# Fitting a nanobody to a charged helix and an exposed strand

A binder to this site on a HAD-IA family hydrolase from an unclassified Akkermansia faces two kinds of chemistry. One helix presents acidic and basic side chains close together, so a charge that attracts one may repel its neighbour. Beside it, a strand offers backbone hydrogen bonds amid aromatic and aliphatic residues, where shape matters.

Target sequence: MTAFRQLYALFESGGLRSEEFISRGMEITNFQGSADEFSFRWCDIFAPIHPMHDFCAWMKERSVRLVLFSNTNPLHEEEIRKSAFYRFFDNVVYSYVVGEMKPGDGMYEYAVSGLKLDPAETLYVDDLAENILTGKVFGFRSYRFDPMRVEQNVEELKSIFGV

Starting nanobody: DVQLVESGGGLVQPGGSLRLSCAYSGSTSNVFRVDWYRQAPGKERELVAGIRISRTNYADSTNYADSVKGRFTISRDSAKNTVYLQMNSLKPEDTAVYYCNAADRRRGVINLYWGQGTQVTVSS

The two are predicted to dock like this:
């Protein structure tokens, strides 16, 4: 799996086309099936999180600018666009488009410069401690999200907006 | 900045056809993708069809949700900054507000733009 982890990192930093990822991933894992079956199983890991969807709607009612800031790849991006919450985002910053992954500085530099963000007026939410650390270094007001405590996290985040 | 205007919605009987248009204007030179979404009453917004705009002389790339494949066709007029959704063999379950979504890309950042929507009602 070390070889697959390296392939995945390359795919998520924009170094591979989807077809190359599928072909090389099937080889490395000895996948017994078609390329379409591999691609389906790769994409079938995404599930909706309803409290987060409602929180995004709540923020848009208050005219909050929403940016989807994600380490992702072209195959998962297709699933993201099918998600019910996708419509709430004004901008997206994806690792495979930038060519670097979080917590690398490039993701944050491109978000700040490309979207003209003021980090001091931007709330940064991420579930990984190393990403939150980098966000704080860039001056973002940062909140570490716990996916196992979505409703509690949403209530805490709402209180930041004074509700 | 990109502005989107949807048109072509209306009331149609089951089995009928409609053609929706999404005209995008403003700073359009970096628009690389236009998608159609729909939202039925009480349902979440869902992706229906998409077109990735080719910067070459070759055809654009298209994709479709399974529920509309074979009945809907997305296309683009390259001269007019307009994307069409041809909807044939319409069913009551196609009743929804239809939205277009455009994406442009600038230095690793993707900006998203939404239209206001156009109502499609399929009813006898």
């Amino acid at each position: 799996m070390t070889a697959f982890r390296q392939l995945y990192a390359l795919f998520e930093s924009g170094g591979l086309r989807s077809e190359e990822f599928i072909s090389r991933g099937m080889e490395i894992t000895n996948f017994q099936g078609s390329a379409d079956e591999f691609s389906f199983r790769w994409c079938d890991i995404f599930a909706p999180i309803h409290p987060m969807h409602d929180f995004c709607a709540w923020m848009k009612e208050r005219s909050v600018r929403l940016v989807l800031f994600s380490n992702t790849n072209p195959l998962h991006e297709e699933e993201i666009r099918k998600s019910a919450f996708y419509r709430f985002f004004d901008n997206v910053v994806y690792s495979y488009v930038v060519g670097e992954m979080k917590p690398g500085d490039g993701m944050y530099e491109y978000a700040v410069s490309g979207l003209k963000l003021d980090p001091a007026e931007t709330l940064y939410v991420d579930d990984l401690a190393e990403n939150i650390l980098t966000g704080k270094v860039f001056g973002f007001r940062s909140y570490r999200f716990d996916p196992m405590r979505v409703e509690q996290n949403v209530e805490e985040l709402k209180s930041i907006f004074g509700v | 900045d990109v502005q989107l205007v949807e048109s072509g919605g209306g009331l149609v009987q089951p089995g009928g056809s409609l053609r929706l248009s999404c005209a995008y204007s403003g700073s359009t030179s970096n628009v690389f993708r236009v998608d159609w979404y729909r939202q039925a009453p009480g349902k979440e917004r869902e992706l229906v069809a998409g077109i990735r705009i080719s910067r070459t002389n070759y055809a654009d790339s298209t994709n479709y949700a399974d529920s509309v494949k074979g009945r809907f066709t997305i296309s683009r007029d390259s001269a007019k900054n307009t994307v069409y959704l041809q909807m044939n063999s319409l069913k009551p379950e196609d009743t929804a507000v239809y939205y277009c979504n455009a994406a442009d890309r600038r230095r690793g950042v993707i900006n998203l733009y939404w239209g206001q929507g156009t109502q499609v009602t399929v009813s006898s």

All structures and binding effects here are computed from modelled interfaces rather than measured. Numbering runs sequentially along each chain, not by an antibody scheme, and residues belong to the binder unless assigned to the target.

Initially, R33 and D35 in CDR1 form salt bridges with target E77 and R81, respectively. In CDR3, I110 and L112 pair their backbones with target V92 and D90, while V109 rests against target G114 and L115. Each variant is made from the parent sequence, the best design so far.

## V31L, R106A and G108H

Set against the parent sequence, this variant is about equal in predicted binding. In CDR3, G108 only grazes the target, whereas the histidine ring lies against target V98 and Y110. Positions 31 and 106 make no lasting contact before or after. The added packing brings no net gain in this combination, and the starting design stays.

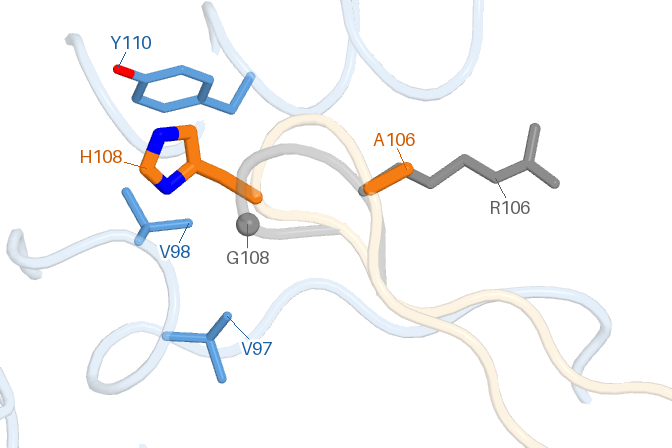
G108H and R106A, with old side chains in gray, new ones in orange, and target V97, V98 and Y110 in blue. These views use one predicted model apiece and draw its polar contacts as dashes; only those that persist from model to model count as bonds in the text.

## R55S, A103D and G108H

Together these mutations are predicted to reduce affinity sharply. Neither R55 in CDR2 nor A103 in CDR3 has a steady contact to lose, yet the variant cannot be placed reliably on the target. The contacts do not explain the loss, and the set is dropped.

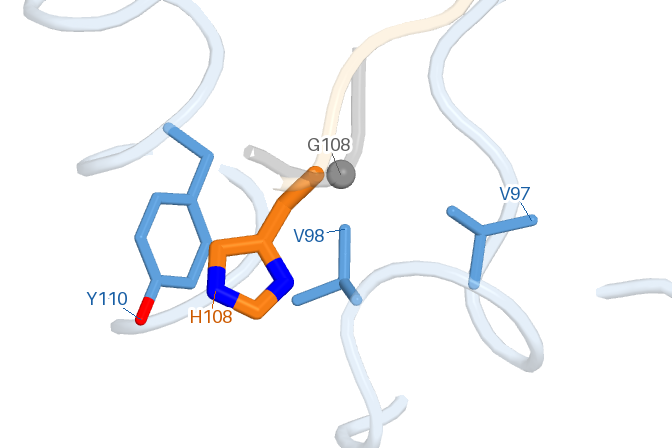
G108H with target V97, V98 and Y110.

## R106A and N111F

The computed verdict on this pair is greatly reduced binding. Phenylalanine cannot make the hydrogen bond that N111 forms with target N91, while R106 has no steady partner. With no dependable model of the new complex, the loss cannot be assigned to either CDR3 mutation. Neither is kept.

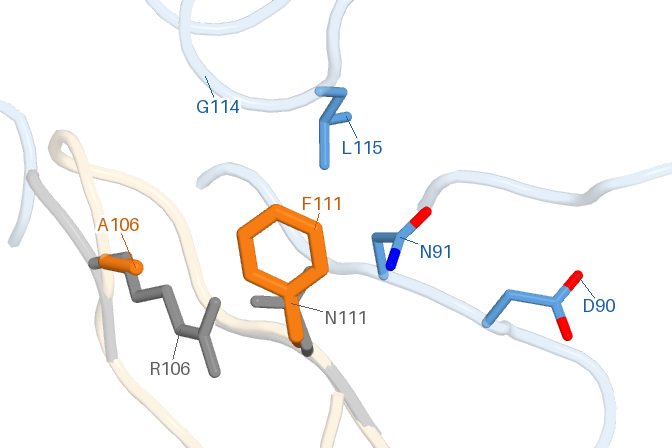
N111F and R106A with target D90, N91, G114 and L115.

## R33H, N101Y and I110H

Compared with the parent sequence, this variant has far inferior predicted binding. Histidine is shorter than R33 and mostly neutral, a poor substitute in the salt bridge to target E77. I110H puts a polar ring where isoleucine meets target V92, and N101Y enlarges a residue that brushes target Y86. Any of these might contribute, but the bound arrangement is uncertain. The parent stands.

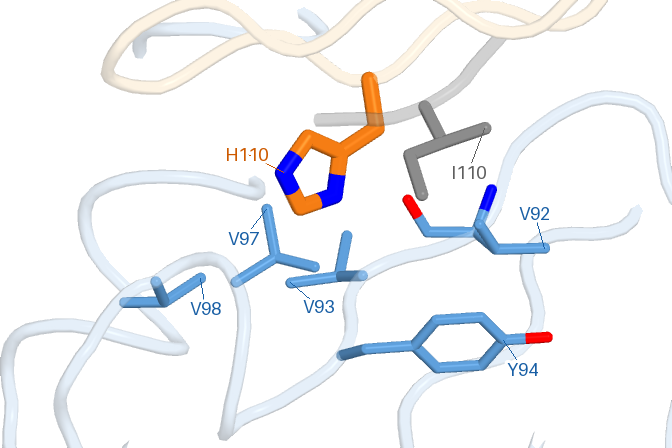
I110H with target V92, V93, Y94, V97 and V98.

## N101R, G108H and I110F

This combination is modelled as strongly affinity-reducing and is set aside. Position 110 stays hydrophobic but grows beside target V92, position 101 gains a long cation near target Y86, and position 108 gains a ring. Crowding is plausible, although no trustworthy structure is available to show it.

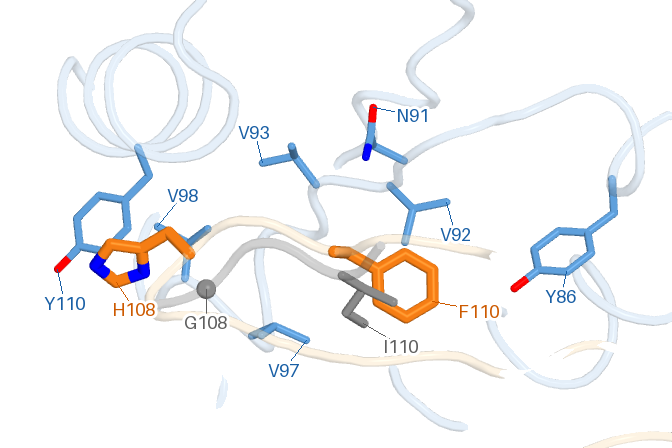
I110F and G108H laid onto the parent's pose, with target residues including Y86, V92, V98 and Y110.

## R33T, D35E and V109F

The prediction for these mutations is much weaker binding. Both CDR1 salt bridges are at stake: threonine removes the charge facing target E77, and glutamate lengthens the acid facing target R81. Phenylalanine also adds bulk where V109 meets target G114 and L115. No clear binding mode emerges, and the parent is retained.

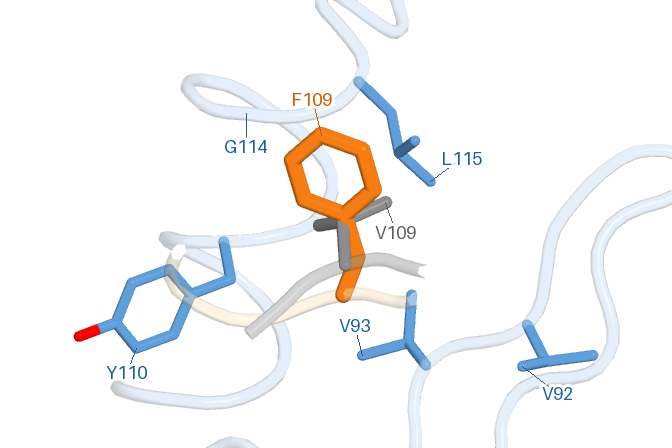
V109F with target V92, V93, Y110, G114 and L115.

## R55S and G108H

Set against the parent sequence, this variant shows superior predicted binding. H108 again lies against target V98 and Y110, which glycine hardly reaches, while position 55 has no steady contact as either residue. The packing probably helps, but it also appears in the neutral first variant, so the accompanying mutations seem to matter. Both changes enter the parent sequence.

This variant differs from the second only in lacking A103D, which identifies that aspartate as damaging in this particular background.

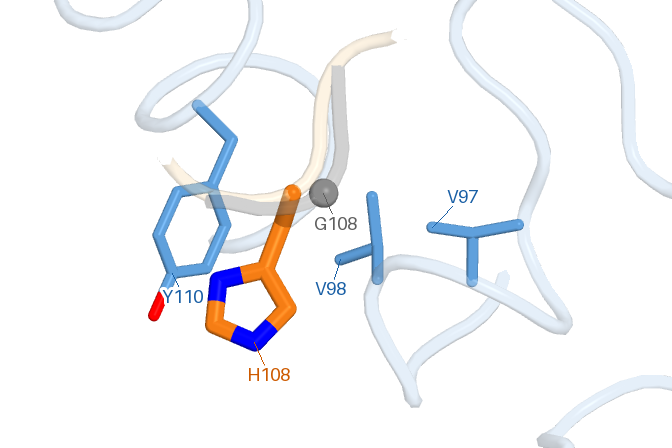
G108H beside target V97, V98 and Y110.

## R33K and V109L

These conservative mutations are predicted to lower affinity greatly. Lysine keeps the charge of R33 but lacks its flat guanidinium group, which may be needed to engage both target E77 and Y86. V109 now nestles among target V93, Y110, G114 and L115, where the longer leucine may fit poorly. The variant has no reliable placement and is discarded.

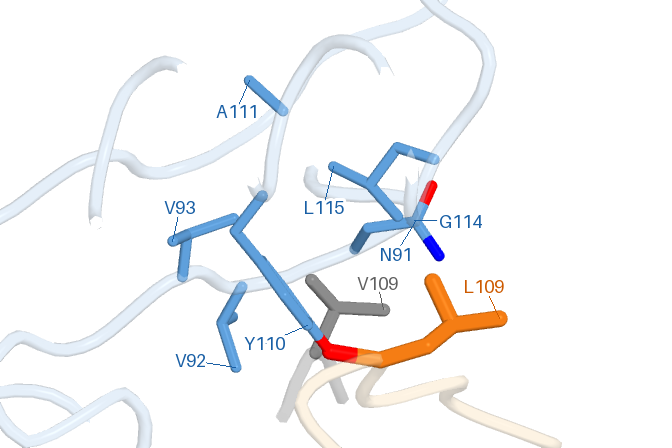
V109L with target residues including V93, Y110, G114 and L115.

## R52W and H108F

The computed verdict on this pair is reduced binding. In the parent, R52 of CDR2 forms a salt bridge with target E77, despite lying near the like charge of target R81. Tryptophan loses the bridge and only skims that arginine. F108 preserves the packing against target V98 and Y110, so the lost bridge is the likelier cause, though it is not tested alone. The parent is unchanged.

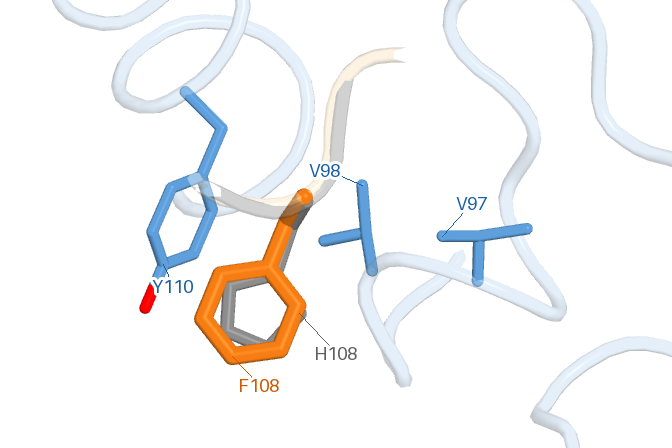
H108F with target V97, V98 and Y110.

## R33K and V109N

Beside the parent sequence, this variant is far inferior in predicted binding. Asparagine brings a polar amide into the largely nonpolar surroundings of V109, and lysine again alters the partner of target E77. The complex cannot be modelled with confidence, and the pair is dropped. Because R33K accompanies both V109L and V109N, it could account for both losses.

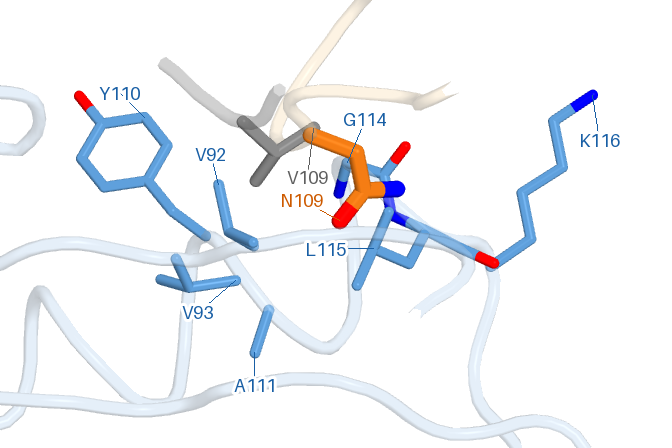
V109N laid onto the parent's pose, with target residues including V93, Y110, G114 and L115.

## I53T, A103D and N111F

This set is predicted to enhance affinity. Where alanine has no steady contact, D103 forms a salt bridge with target R81, at the price of approaching the like charge of target E77. F111 trades the hydrogen bond to target N91 for hydrophobic contact with target L115. Position 53 in CDR2 remains without a regular partner.

The surrounding charges reorganize. R33 leaves target E77 and Y86 to pair with target E78. R105 gains a bridge to target E77 and comes near target R81, while R52 is no longer close to that arginine.

A103D and N111F each appeared earlier in a much poorer variant. Indeed, this sequence is the second variant plus I53T and N111F, so the worth of a mutation evidently depends on its company. All three are carried forward.

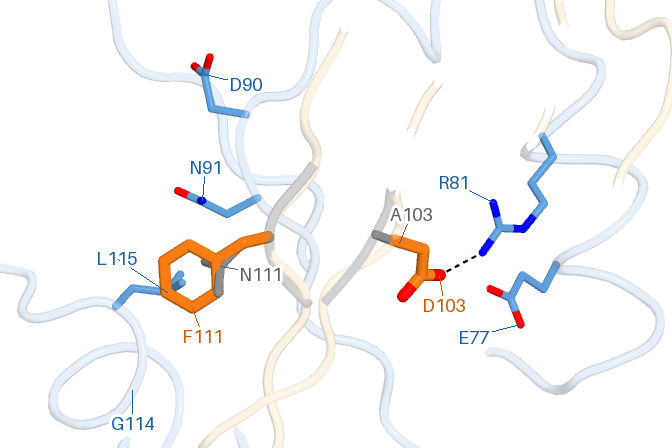
N111F and A103D with target E77, R81, D90, N91, G114 and L115.

## D103H and H108V

The predicted result of this pair is severely reduced binding. Histidine removes the carboxylate paired with target R81, and valine replaces the ring lying against target Y110 with a shorter, branched group. Either loss could matter, but the new geometry is unresolved. The parent sequence is kept.

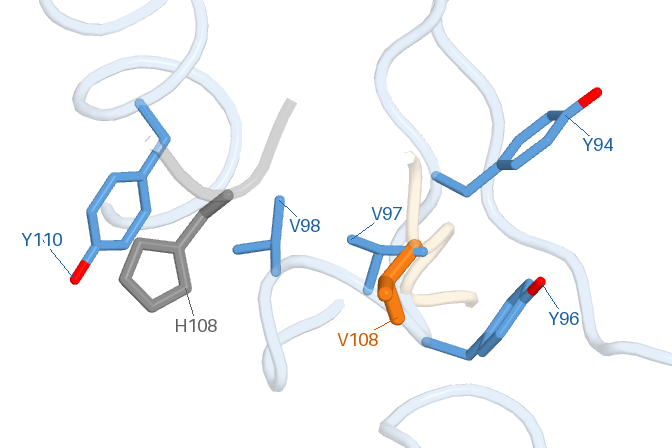
H108V laid onto the parent's pose, with target Y94, Y96, V97, V98 and Y110.

## D103G, H108G and L112R

Against the parent sequence, this variant's computed binding is far inferior. The glycines remove side chains that meet target R81 and Y110, and may loosen CDR3. Arginine introduces charge where L112 sits among target Y86, F89 and V92, a surface better suited to hydrocarbon. No convincing complex is obtained, and none of the mutations is retained.

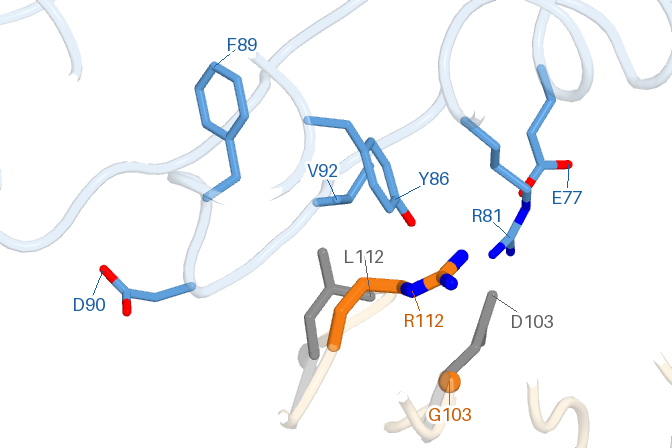
L112R and D103G laid onto the parent's pose, with target E77, R81, Y86, F89, D90 and V92.

## D35E, R105Q and F111V

These mutations are expected to cut affinity substantially. Glutamine removes the charge with which R105 engages target E77, and may disturb its hydrogen bond to target Y96. D35E lengthens a partner of target R81, and valine has less reach toward target L115. An uncertain binding mode leaves these possibilities open, and the parent stands.

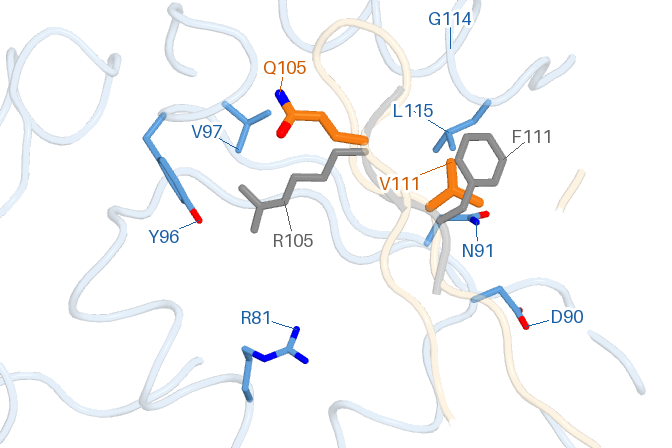
R105Q and F111V with target residues including R81, N91, Y96 and L115.

## N101Q and F111E

The computed verdict here is much poorer binding. N101 makes only glancing contact with target R81 and Y86, whereas F111 leans on target L115. A carboxylate would suit that leucine poorly, though the longer amide at 101 may also interfere. The variant finds no well-defined position and is not adopted.

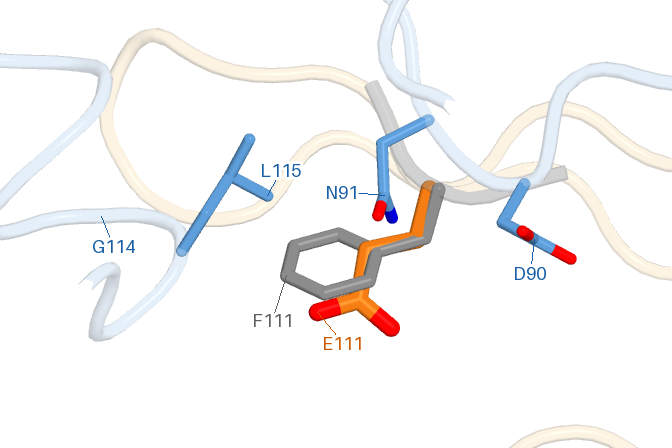
F111E with target D90, N91, G114 and L115.

## D103W and L112K

Compared with the parent sequence, this variant is predicted to bind far less well. Tryptophan replaces the acid paired with target R81 with a bulky neutral ring, and lysine brings charge to the patch formed by target Y86, F89 and V92. Both look like chemical mismatches, but no reliable structure confirms this. The parent remains.

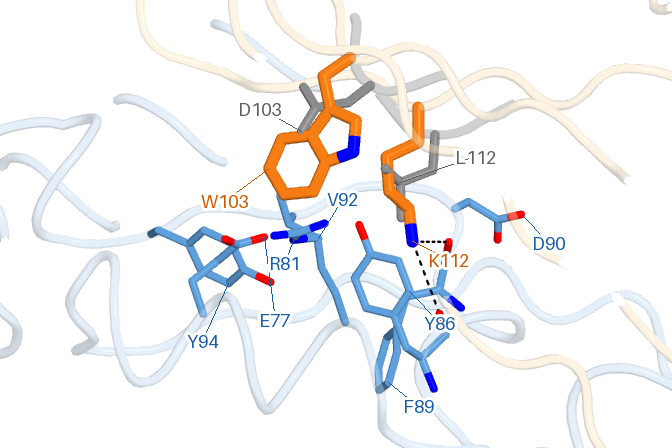
L112K and D103W with target residues including E77, R81, Y86, F89 and V92.

## V31L and D104F

This pair is modelled as affinity-enhancing. Neither position 31 in CDR1 nor 104 in CDR3 touches the target steadily, before or after. Elsewhere, Y37 loses its packing against target Y86, and E44 loses a hydrogen bond to target H53. The contacts therefore do not explain the gain, although an effect on loop shape is possible. Both mutations are carried forward.

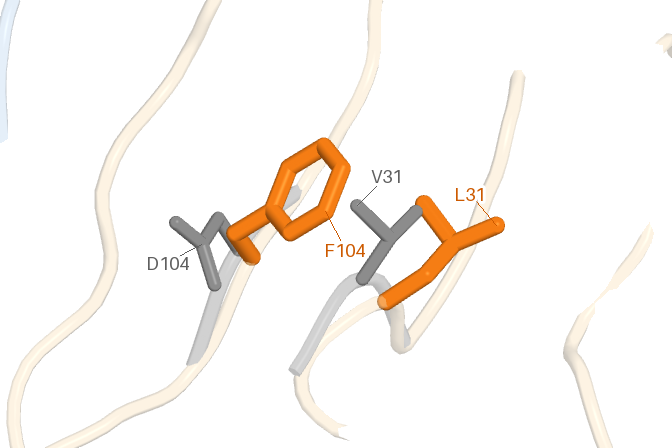
V31L and D104F, with no target residue close enough to be drawn.

## The resulting design

The best design carries V31L, I53T, R55S, A103D, D104F, G108H and N111F. Its interface is modelled with confidence, and its predicted binding is far better than that of the starting nanobody.

Final sequence: DVQLVESGGGLVQPGGSLRLSCAYSGSTSNLFRVDWYRQAPGKERELVAGIRTSSTNYADSTNYADSVKGRFTISRDSAKNTVYLQMNSLKPEDTAVYYCNADFRRRHVIFLYWGQGTQVTVSS

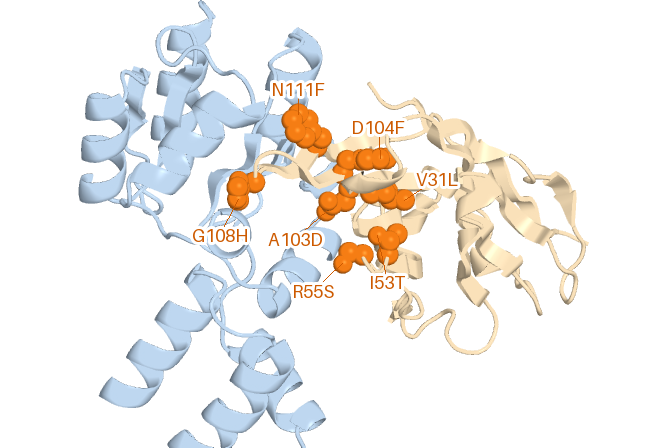
The whole final complex, with the target in pale blue, the binder in pale orange and the side chains that differ from the start as orange spheres.

## What this target wants from a binder

At the charged helix, the predictions favor complementary partners: aspartates at 35 and 103 for target R81, and arginines at 33 and 105 for target E78 and E77, respectively. D103 is conditional, appearing favorable only alongside T53 and F111.

Along the strand, they favor a largely hydrophobic CDR3 segment. I110 and L112 supply both packing and backbone hydrogen bonds to target V92 and D90. A ring at 108 meets target Y110, compact V109 fits beside target G114, and aromatic F111 reaches target L115. Framework residues Y37, E44, R45, L47 and W114 complete the interface, though their alternatives are untested.

The predictions disfavor combinations that put charge at 111 or 112, replace V109 or I110, enlarge N101, or alter the salt-bridging residues, even conservatively. Since these mutations come in groups, the preferences are best applied to the arrangement as a whole, including loop residues with no steady contact of their own.